An arginine on a short helix sits in the middle of this binding site, offering a positive charge, hydrogen bond donors and a flat surface to pack against. It belongs to the target, a bacterial OB-fold domain-containing protein from Comamonadaceae. The binder is an antibody Fv, made of heavy-chain and light-chain variable domains. All structures and binding effects described here are computed, not measured.

Target sequence: MLAGGTAFANPAHAPAAAAAPGGYAGPSSVPVSTVRQLLDSGRDDQQVRLQGRIVSHDGGKHYTFADDSGRIPVEIKARHFPPGRTVGAEQRVELHGEFEKGRHKTEVEVERLVVLN

Starting design: VH: EVQLQESGPSLVKPSQTLSLTCSVTGDSITNNGASWIRKFPGNKLEYMGYIWDEVFIIYHPSLKSRISITRDTSKNQYYLQLNSVTTEDTATYYCARDGFKYWGQGTSVTVSS VL: DIVLTQSPATLSVTPGDSVSLSCRASQSVDNSLHWYQQKSHESPRLLIKYASQSVSGIPSRFSGSGSGTDFTLSINSVETEDFGMYFCQQLFKEPLTFGGGTKLEIK

Computed backbone of the complex, before any changes:
Amino acid sequence: MLAGGTAFANPAHAPAAAAAPGGYAGPSSVPVSTVRQLLDSGRDDQQVRLQGRIVSHDGGKHYTFADDSGRIPVEIKARHFPPGRTVGAEQRVELHGEFEKGRHKTEVEVERLVVLN
Amino acid sequence: EVQLQESGPSLVKPSQTLSLTCSVTGDSITNNGASWIRKFPGNKLEYMGYIWDEVFIIYHPSLKSRISITRDTSKNQYYLQLNSVTTEDTATYYCARDGFKYWGQGTSVTVSS
Amino acid sequence: DIVLTQSPATLSVTPGDSVSLSCRASQSVDNSLHWYQQKSHESPRLLIKYASQSVSGIPSRFSGSGSGTDFTLSINSVETEDFGMYFCQQLFKEPLTFGGGTKLEIK
Repeated sequence: MLAGGTAFANPAHAPAAAAAPGGYAGPSSVPVSTVRQLLDSGRDDQQVRLQGRIVSHDGGKHYTFADDSGRIPVEIKARHFPPGRTVGAEQRVELHGEFEKGRHKTEVEVERLVVLN
Repeated sequence: EVQLQESGPSLVKPSQTLSLTCSVTGDSITNNGASWIRKFPGNKLEYMGYIWDEVFIIYHPSLKSRISITRDTSKNQYYLQLNSVTTEDTATYYCARDGFKYWGQGTSVTVSS
Repeated sequence: DIVLTQSPATLSVTPGDSVSLSCRASQSVDNSLHWYQQKSHESPRLLIKYASQSVSGIPSRFSGSGSGTDFTLSINSVETEDFGMYFCQQLFKEPLTFGGGTKLEIK
């Protein structure tokens, strides 16, 4: 359960975004944030863009996302995964979503998932 | 507005467990995460770890085998335990909140026979 | 671990001088770098967050610049209350690390 303190997200790659069904995959005005930045300074309902890996499935639609700076729970509905493809723990992804900060819940509600090379 | 205060023993013998408390007033500890930091003689700062809640805790790798960071939301307190201390653990210990915006006053701990 | 090297180790100035303190990272930390002041017998005080962002309650004479590996804290017109230690900290990669500090002292 305890994080080892070692971040394992890769350095950012030039985006070669995989096409998401029905989604825009081009440039975003939302700056990329680190997990640490989000945990330290994020506001409830803040739109976020994270680059890293989905490192575990925690049951149902709940997953753990990690970059070099830390780990954060995320909620990813099945429709946001690429159709017909499995996204593994070593696959780099970019998550777009909303930071949810509440009394008993801190997570990113993912609205779009982009596979990175 | 948010205030933190560290407390605990000022002297601990080698091989014992150092236990410190960070008491928070002015905000609930459920609203943000906290870090533990220590400052060695000679002005070297070391980040020790971070706690958001009971399932999201990060430890510095060099301390992972002997550190424990916990909290009690009913008392609005964070706790640090450092097992098997040596004289090299002599330092001033701090807790910090809200992205290192708020710091406690620090508590000086000497590890000595 | 990402090593932060601060220079100079000590900087002696007269009140009214403008100064720059350097922090260099052993690898890129993007903009994830904080600056702190610590006076004798006090806790660290956050001055600048994420390389260049202001912090509420900090005098405007403090400013930060840089990205990647090379960062600067600038103090316009140093005041007598500004003497003390200054530290940088990277928040890009765990474990988070601090620089060794620069001592700002009166000439």

Residues are numbered sequentially along each chain, not by an antibody scheme. At the start, the arginine, target Arg36, forms a salt bridge with light-chain Glu94 and a hydrogen bond with heavy-chain Tyr47, while heavy-chain Tyr50 and light-chain Leu91 and Leu96 lie against it. Each variant is built from the best design so far and compared with it.

What happens when heavy-chain p.Asp98Glu is paired with light-chain p.Tyr50Phe? The aspartate, in CDR-H3, grazes target Asp40, and the tyrosine, in CDR-L2, rests against target Gln37.

Prediction: The effect is strongly negative, and the starting design stays. No reliable binding pose emerges. A longer acid may bring its charge too near target Asp40, or the tyrosine hydroxyl may matter, but the pair cannot separate these possibilities.

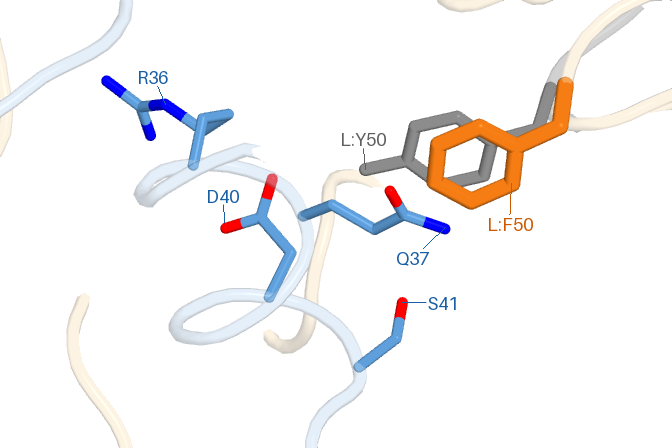
Light-chain p.Tyr50Phe is laid onto the earlier pose, with the old side chain gray, the new one orange, and target Arg36, Gln37, Asp40 and Ser41 blue. Dashes in these pictures mark polar contacts in a single prediction; the description keeps to bonds found in a majority of the models.

How does the design respond to heavy-chain p.Asn32Glu with light-chain p.Leu96Lys? The CDR-H1 asparagine lightly contacts target Leu39, Asp40 and Lys101, while the CDR-L3 leucine packs against target Arg36.

Prediction: This variant also has a strongly negative effect, cannot be placed on the target with confidence, and is dropped. Repulsion is plausible at either position, since an acid arrives near target Asp40 and a base near target Arg36.

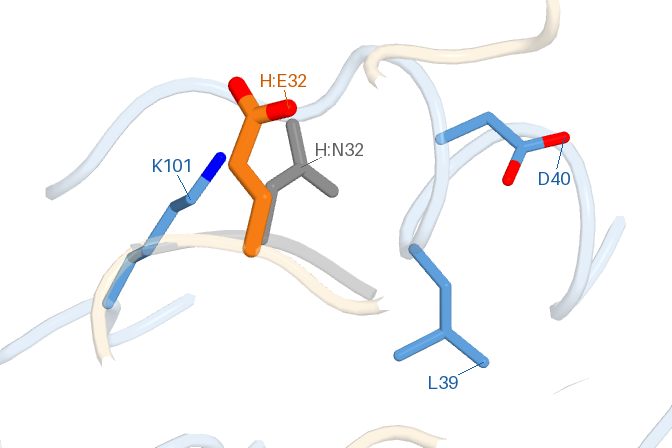
Heavy-chain p.Asn32Glu is overlaid on the earlier pose beside target Leu39, Asp40 and Lys101.

What does heavy-chain p.Trp52Tyr do alone? This CDR-H2 tryptophan lies against target Leu39 and Thr106 and hydrogen bonds to the threonine.

Prediction: The effect is positive, making this the best design so far. Tyrosine keeps the same packing partners and the hydrogen bond, while light-chain Leu96 loosens against target Arg36. The smaller ring may do the same job with an easier fit, though the contacts alone do not explain the gain.

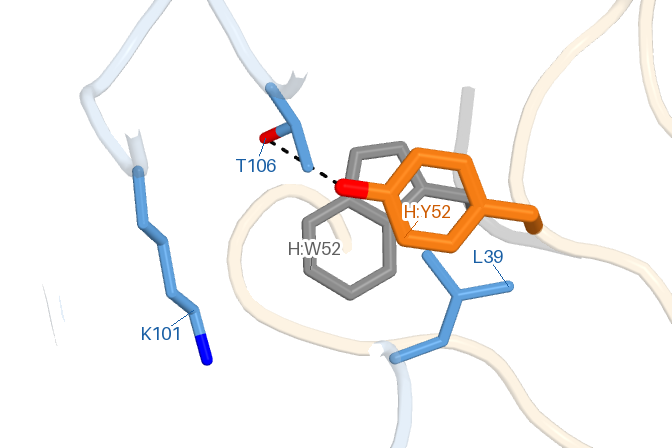
Heavy-chain p.Trp52Tyr is shown with target Leu39, Lys101 and Thr106.

What follows from heavy-chain p.Phe100Leu plus light-chain p.Leu96Val? The old residues, in CDR-H3 and CDR-L3 respectively, both make only glancing contact with target Arg36 at this stage.

Prediction: A large negative effect leaves no dependable pose, and neither substitution is kept. Both shrink side chains around the arginine, so even these light contacts may help shape the pocket that holds it.

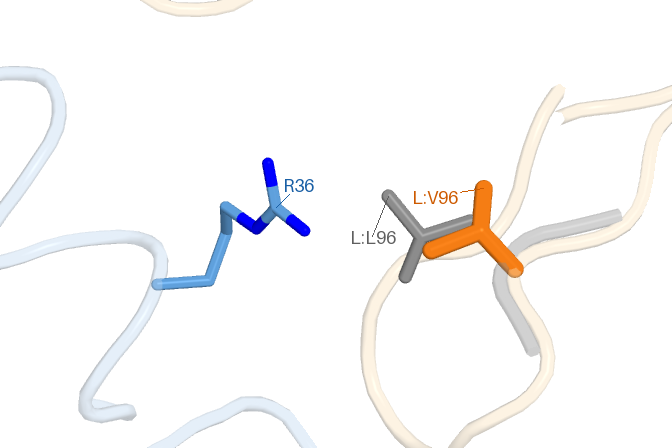
Light-chain p.Leu96Val is placed on the earlier pose next to target Arg36.

How do light-chain p.Ser32Phe and p.Leu91Glu fare together? The CDR-L1 serine just reaches target Thr34, and the CDR-L3 leucine skims target Thr34, Arg36, Asp40 and Ser69.

Prediction: The pair is rejected with a strongly negative effect and no convincing pose. Glutamate might seem a natural partner for target Arg36, but it would also sit near target Asp40. The phenylalanine may, for its part, be too bulky for the space a serine occupies.

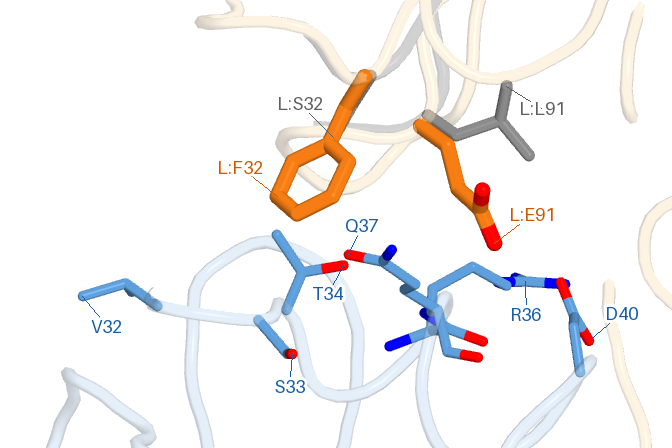
Light-chain p.Leu91Glu and p.Ser32Phe are laid onto the earlier pose near target residues including Thr34, Arg36, Gln37 and Asp40.

What if heavy-chain p.Asn32Lys accompanies the reversion p.Tyr52Trp in the same chain? The asparagine brushes target Leu39, Asp40 and Lys101. The tyrosine packs against target Leu39 and Thr106, with a hydrogen bond to the latter.

Prediction: The effect is sharply negative, the pose is uncertain, and the variant is set aside. Because this sequence is simply the starting design plus the lysine, the lysine is the likely reason the pose is lost. Glutamate here also belongs to a losing variant, which suggests that a long, charged side chain of either sign fits poorly.

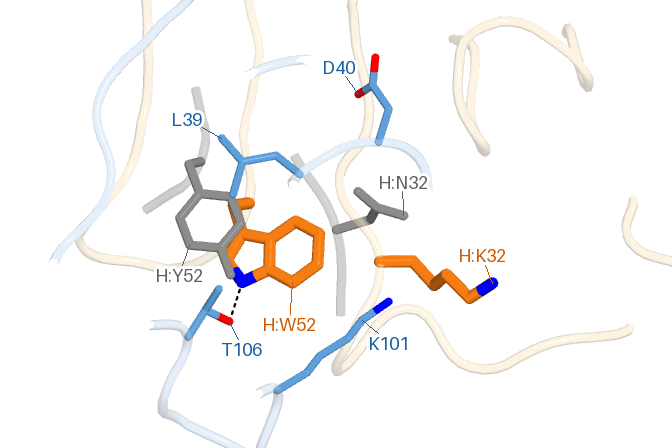
Heavy-chain p.Tyr52Trp and p.Asn32Lys appear with target Leu39, Asp40, Lys101 and Thr106.

Where does heavy-chain p.Tyr52Asn lead? It replaces the tyrosine that covers target Leu39 and Thr106 and hydrogen bonds to Thr106.

Prediction: The effect is negative and large, with no trustworthy pose, so tyrosine stays. Asparagine can form hydrogen bonds but has little reach or nonpolar surface. Since tryptophan and tyrosine both support a modelled interface, this position appears to need an aromatic ring.

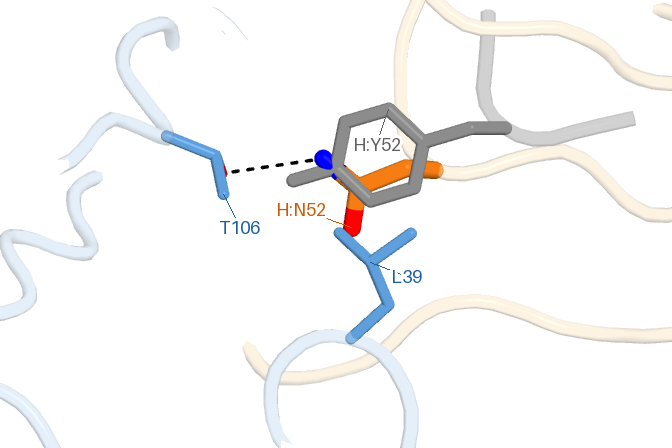
Heavy-chain p.Tyr52Asn is drawn beside target Leu39 and Thr106.

What comes of combining heavy-chain p.Asn31Ser with light-chain p.Phe92Gln? The CDR-H1 asparagine has faint contact with target Lys101, and the CDR-L3 phenylalanine leans on target Thr34.

Prediction: Together they have a positive effect, and both carry forward. Heavy-chain Ser31 makes a hydrogen bond involving backbone with target Lys101, and light-chain Gln92 bonds backbone to backbone with target Ser69. The new side chains may let the loops settle into better hydrogen bonding positions, although neither can be credited alone.

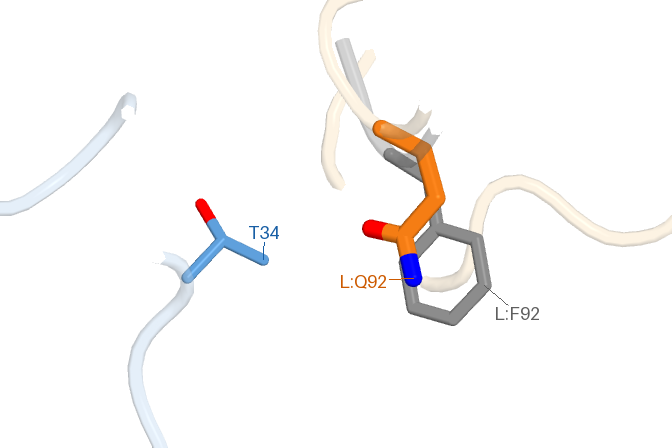
Light-chain p.Phe92Gln is shown near target Thr34.

What is the effect of heavy-chain p.Ile57Val? This CDR-H2 isoleucine has no consistent contact with the target.

Prediction: It is negative, and isoleucine is retained. Valine makes no lasting contact either, so the interface offers no direct explanation. An influence on loop shape is possible.

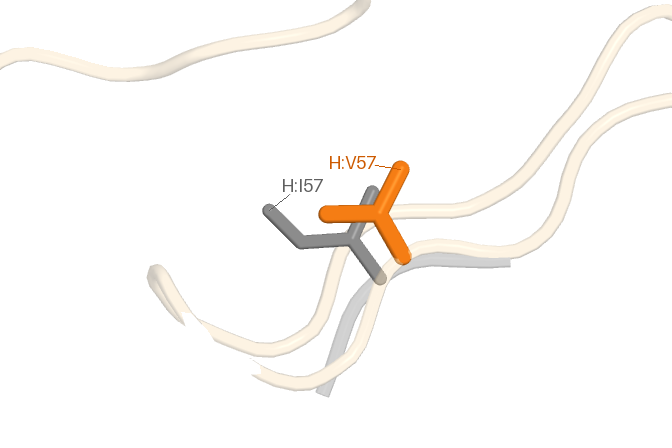
Heavy-chain p.Ile57Val is shown, with no target residue close enough to draw.

How about heavy-chain p.Val55Arg, in the same loop? The valine likewise has no regular partner on the target.

Prediction: A positive effect makes this the best design so far. The new arginine grazes target Arg71 and Pro73. Such light contact, partly with another arginine, hardly accounts for the gain, though a long polar side chain may suit this edge of the interface better than valine.

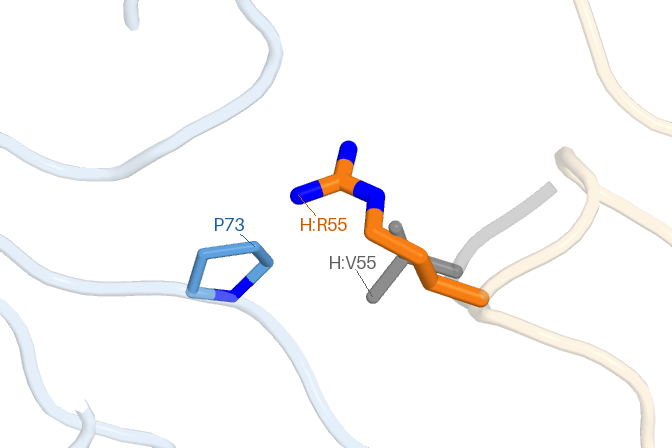
Heavy-chain p.Val55Arg appears alongside target Pro73.

What do heavy-chain p.Asn32Tyr and p.Ile57Asp do as a pair? The asparagine now hydrogen bonds to the backbone of target Asp40, and the isoleucine just reaches target Arg71.

Prediction: Their effect is negative, and neither is adopted. Heavy-chain Asp57 gains a backbone hydrogen bond with target Arg71, but heavy-chain Tyr32 only brushes target Asp40 and Lys101. Losing the asparagine's bond may outweigh the new one, or the aspartate may carry its own cost.

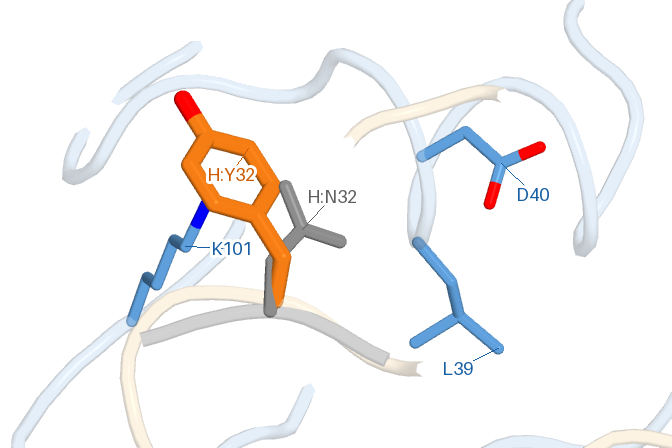
Heavy-chain p.Asn32Tyr is drawn with target Leu39, Asp40 and Lys101.

What changes with heavy-chain p.Lys101Arg? This lysine belongs to the binder's CDR-H3 and makes no sustained contact with the target.

Prediction: The effect is about neutral, so lysine stays. Arginine also finds no steady partner, and preserving the charge at such a position probably alters little.

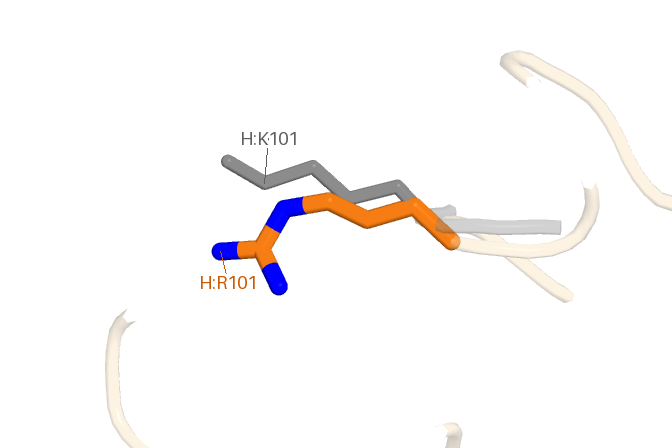
Heavy-chain p.Lys101Arg is shown without any target residue in drawing range.

How does the interface take heavy-chain p.Ser31Asp with p.Ile58Asp? The serine has its backbone hydrogen bond with target Lys101, while the CDR-H2 isoleucine lightly contacts target Ser69 and Gly70.

Prediction: The effect is strongly negative, and the variant is discarded. Heavy-chain Asp31 trades the hydrogen bond for packing against target Gly102, and heavy-chain Asp58 has no stable contact. Elsewhere, light-chain Gln92 regains a backbone bond to target Ser69 that has lapsed in the best design so far. However, heavy-chain Asn32 loses its bond to target Asp40, and light-chain Glu94 loses its salt bridge to target Arg36. The added acids seem to shift the binder enough to disturb the center of the site.

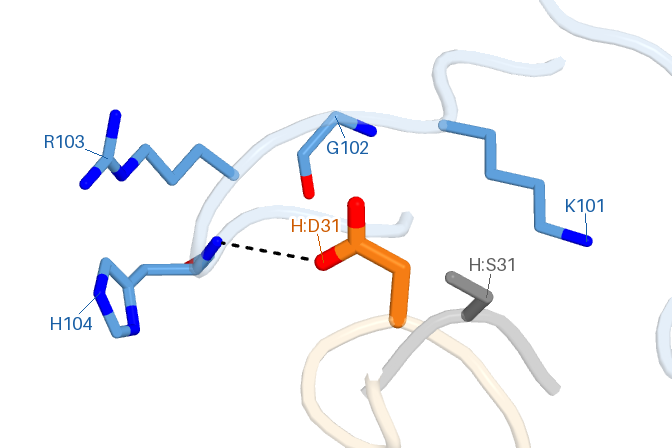
Heavy-chain p.Ser31Asp is shown with target Lys101, Gly102, Arg103 and His104.

What results from heavy-chain p.Ile57Pro together with light-chain p.Leu91Ile? The old isoleucine skims target Arg71, and the leucine makes slight contact with target Arg36, Asp40 and Ser69.

Prediction: The effect is positive, and both join the best design so far. The proline has no persistent target contact, while light-chain Ile91 still grazes target Arg36 and Ser69 but no longer Asp40. The larger changes are among their neighbors. Heavy-chain Tyr50 gains packing against target Leu39, heavy-chain Tyr52 moves its hydrogen bond from target Thr106 to the backbone of Arg71, and heavy-chain Phe56 shifts from target Ile72 to Thr64. Proline restricts the backbone and may reposition CDR-H2, but the light-chain substitution could contribute too.

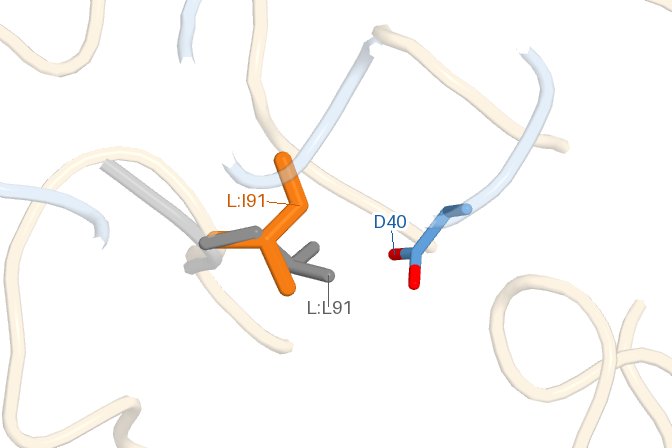
Light-chain p.Leu91Ile is drawn near target Asp40.

What does heavy-chain p.Asp98Ser bring? The aspartate remains in marginal contact with target Asp40.

Prediction: There is essentially no change, and aspartate is kept. Serine touches target Asp40 just as lightly, which suggests that any repulsion between the aspartates costs little at this distance.

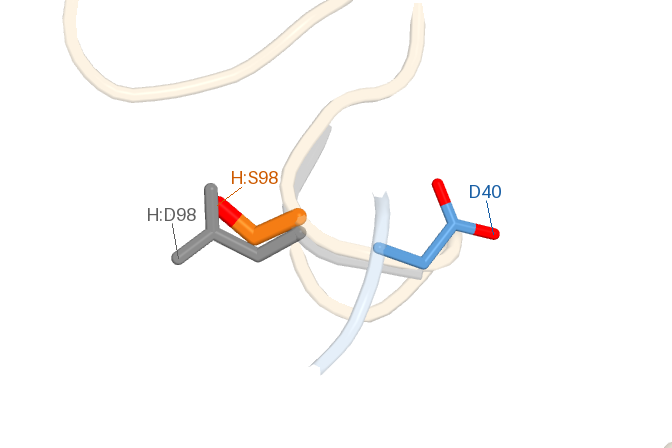
Heavy-chain p.Asp98Ser appears next to target Asp40.

How does light-chain p.Glu94Lys play out? This CDR-L3 glutamate forms the salt bridge with target Arg36, bonds backbone to backbone with target Asp68, and rests against target Ser69.

Prediction: A strongly negative effect rules it out, and no reliable pose remains. Reversing the charge probably turns attraction to target Arg36 into repulsion. As a lone substitution, it gives the clearest evidence that the glutamate matters.

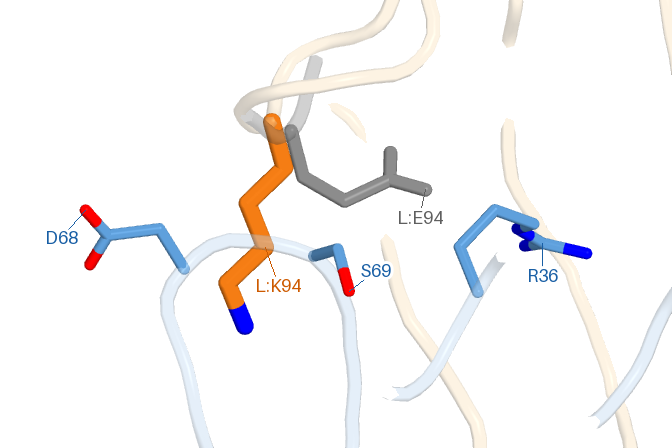
Light-chain p.Glu94Lys is shown with target Arg36, Asp68 and Ser69.

The best design overall carries heavy-chain p.Asn31Ser, p.Trp52Tyr, p.Val55Arg and p.Ile57Pro, with light-chain p.Leu91Ile and p.Phe92Gln. Relative to the start, the predicted effect is strongly positive, and the interface is modelled with confidence.

Final design: VH: EVQLQESGPSLVKPSQTLSLTCSVTGDSITSNGASWIRKFPGNKLEYMGYIYDERFPIYHPSLKSRISITRDTSKNQYYLQLNSVTTEDTATYYCARDGFKYWGQGTSVTVSS VL: DIVLTQSPATLSVTPGDSVSLSCRASQSVDNSLHWYQQKSHESPRLLIKYASQSVSGIPSRFSGSGSGTDFTLSINSVETEDFGMYFCQQIQKEPLTFGGGTKLEIK

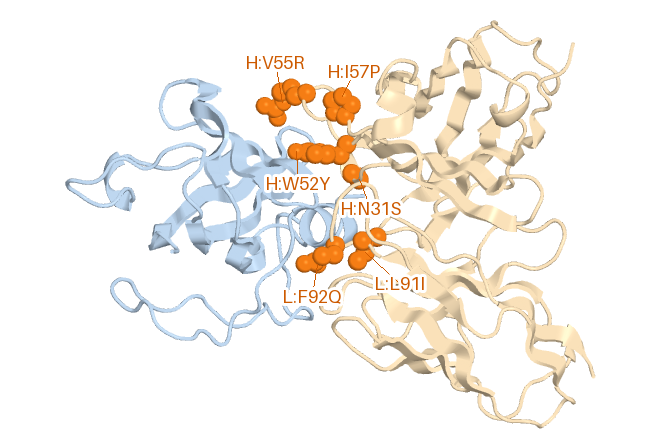
The whole final complex is shown with the target pale blue, the binder pale orange, and side chains that differ from the start as orange spheres.

The predictions favor a binder that surrounds target Arg36. Light-chain Glu94 supplies the opposite charge, heavy-chain Ser35 and Tyr47 offer hydrogen bonds, and heavy-chain Tyr50 and Phe100 provide aromatic walls. Nearby, light-chain Tyr50 lies against target Gln37, and light-chain Lys93 against target Asp68.

Beyond that pocket, they favor an aromatic ring at heavy-chain position 52, preferably tyrosine, to cover target Leu39 and Thr106, with heavy-chain Phe56 over target Thr64, Arg71 and Pro73. Small, neutral polar residues at heavy-chain positions 31 and 32 suit hydrogen bonding to target Lys101 and Asp40. Heavy-chain Arg55 helps at the rim, whereas heavy-chain Ser31 and Pro57 and light-chain Ile91 and Gln92 are supported only as members of pairs.

The clearest things to avoid are a positive charge at light-chain position 94 and loss of the ring at heavy-chain position 52. With less certainty, because the substitutions come in pairs, the predictions also disfavor shrinking or charging the nonpolar residues around target Arg36, putting long or bulky side chains at heavy-chain position 32, and adding acids to CDR-H1 and CDR-H2.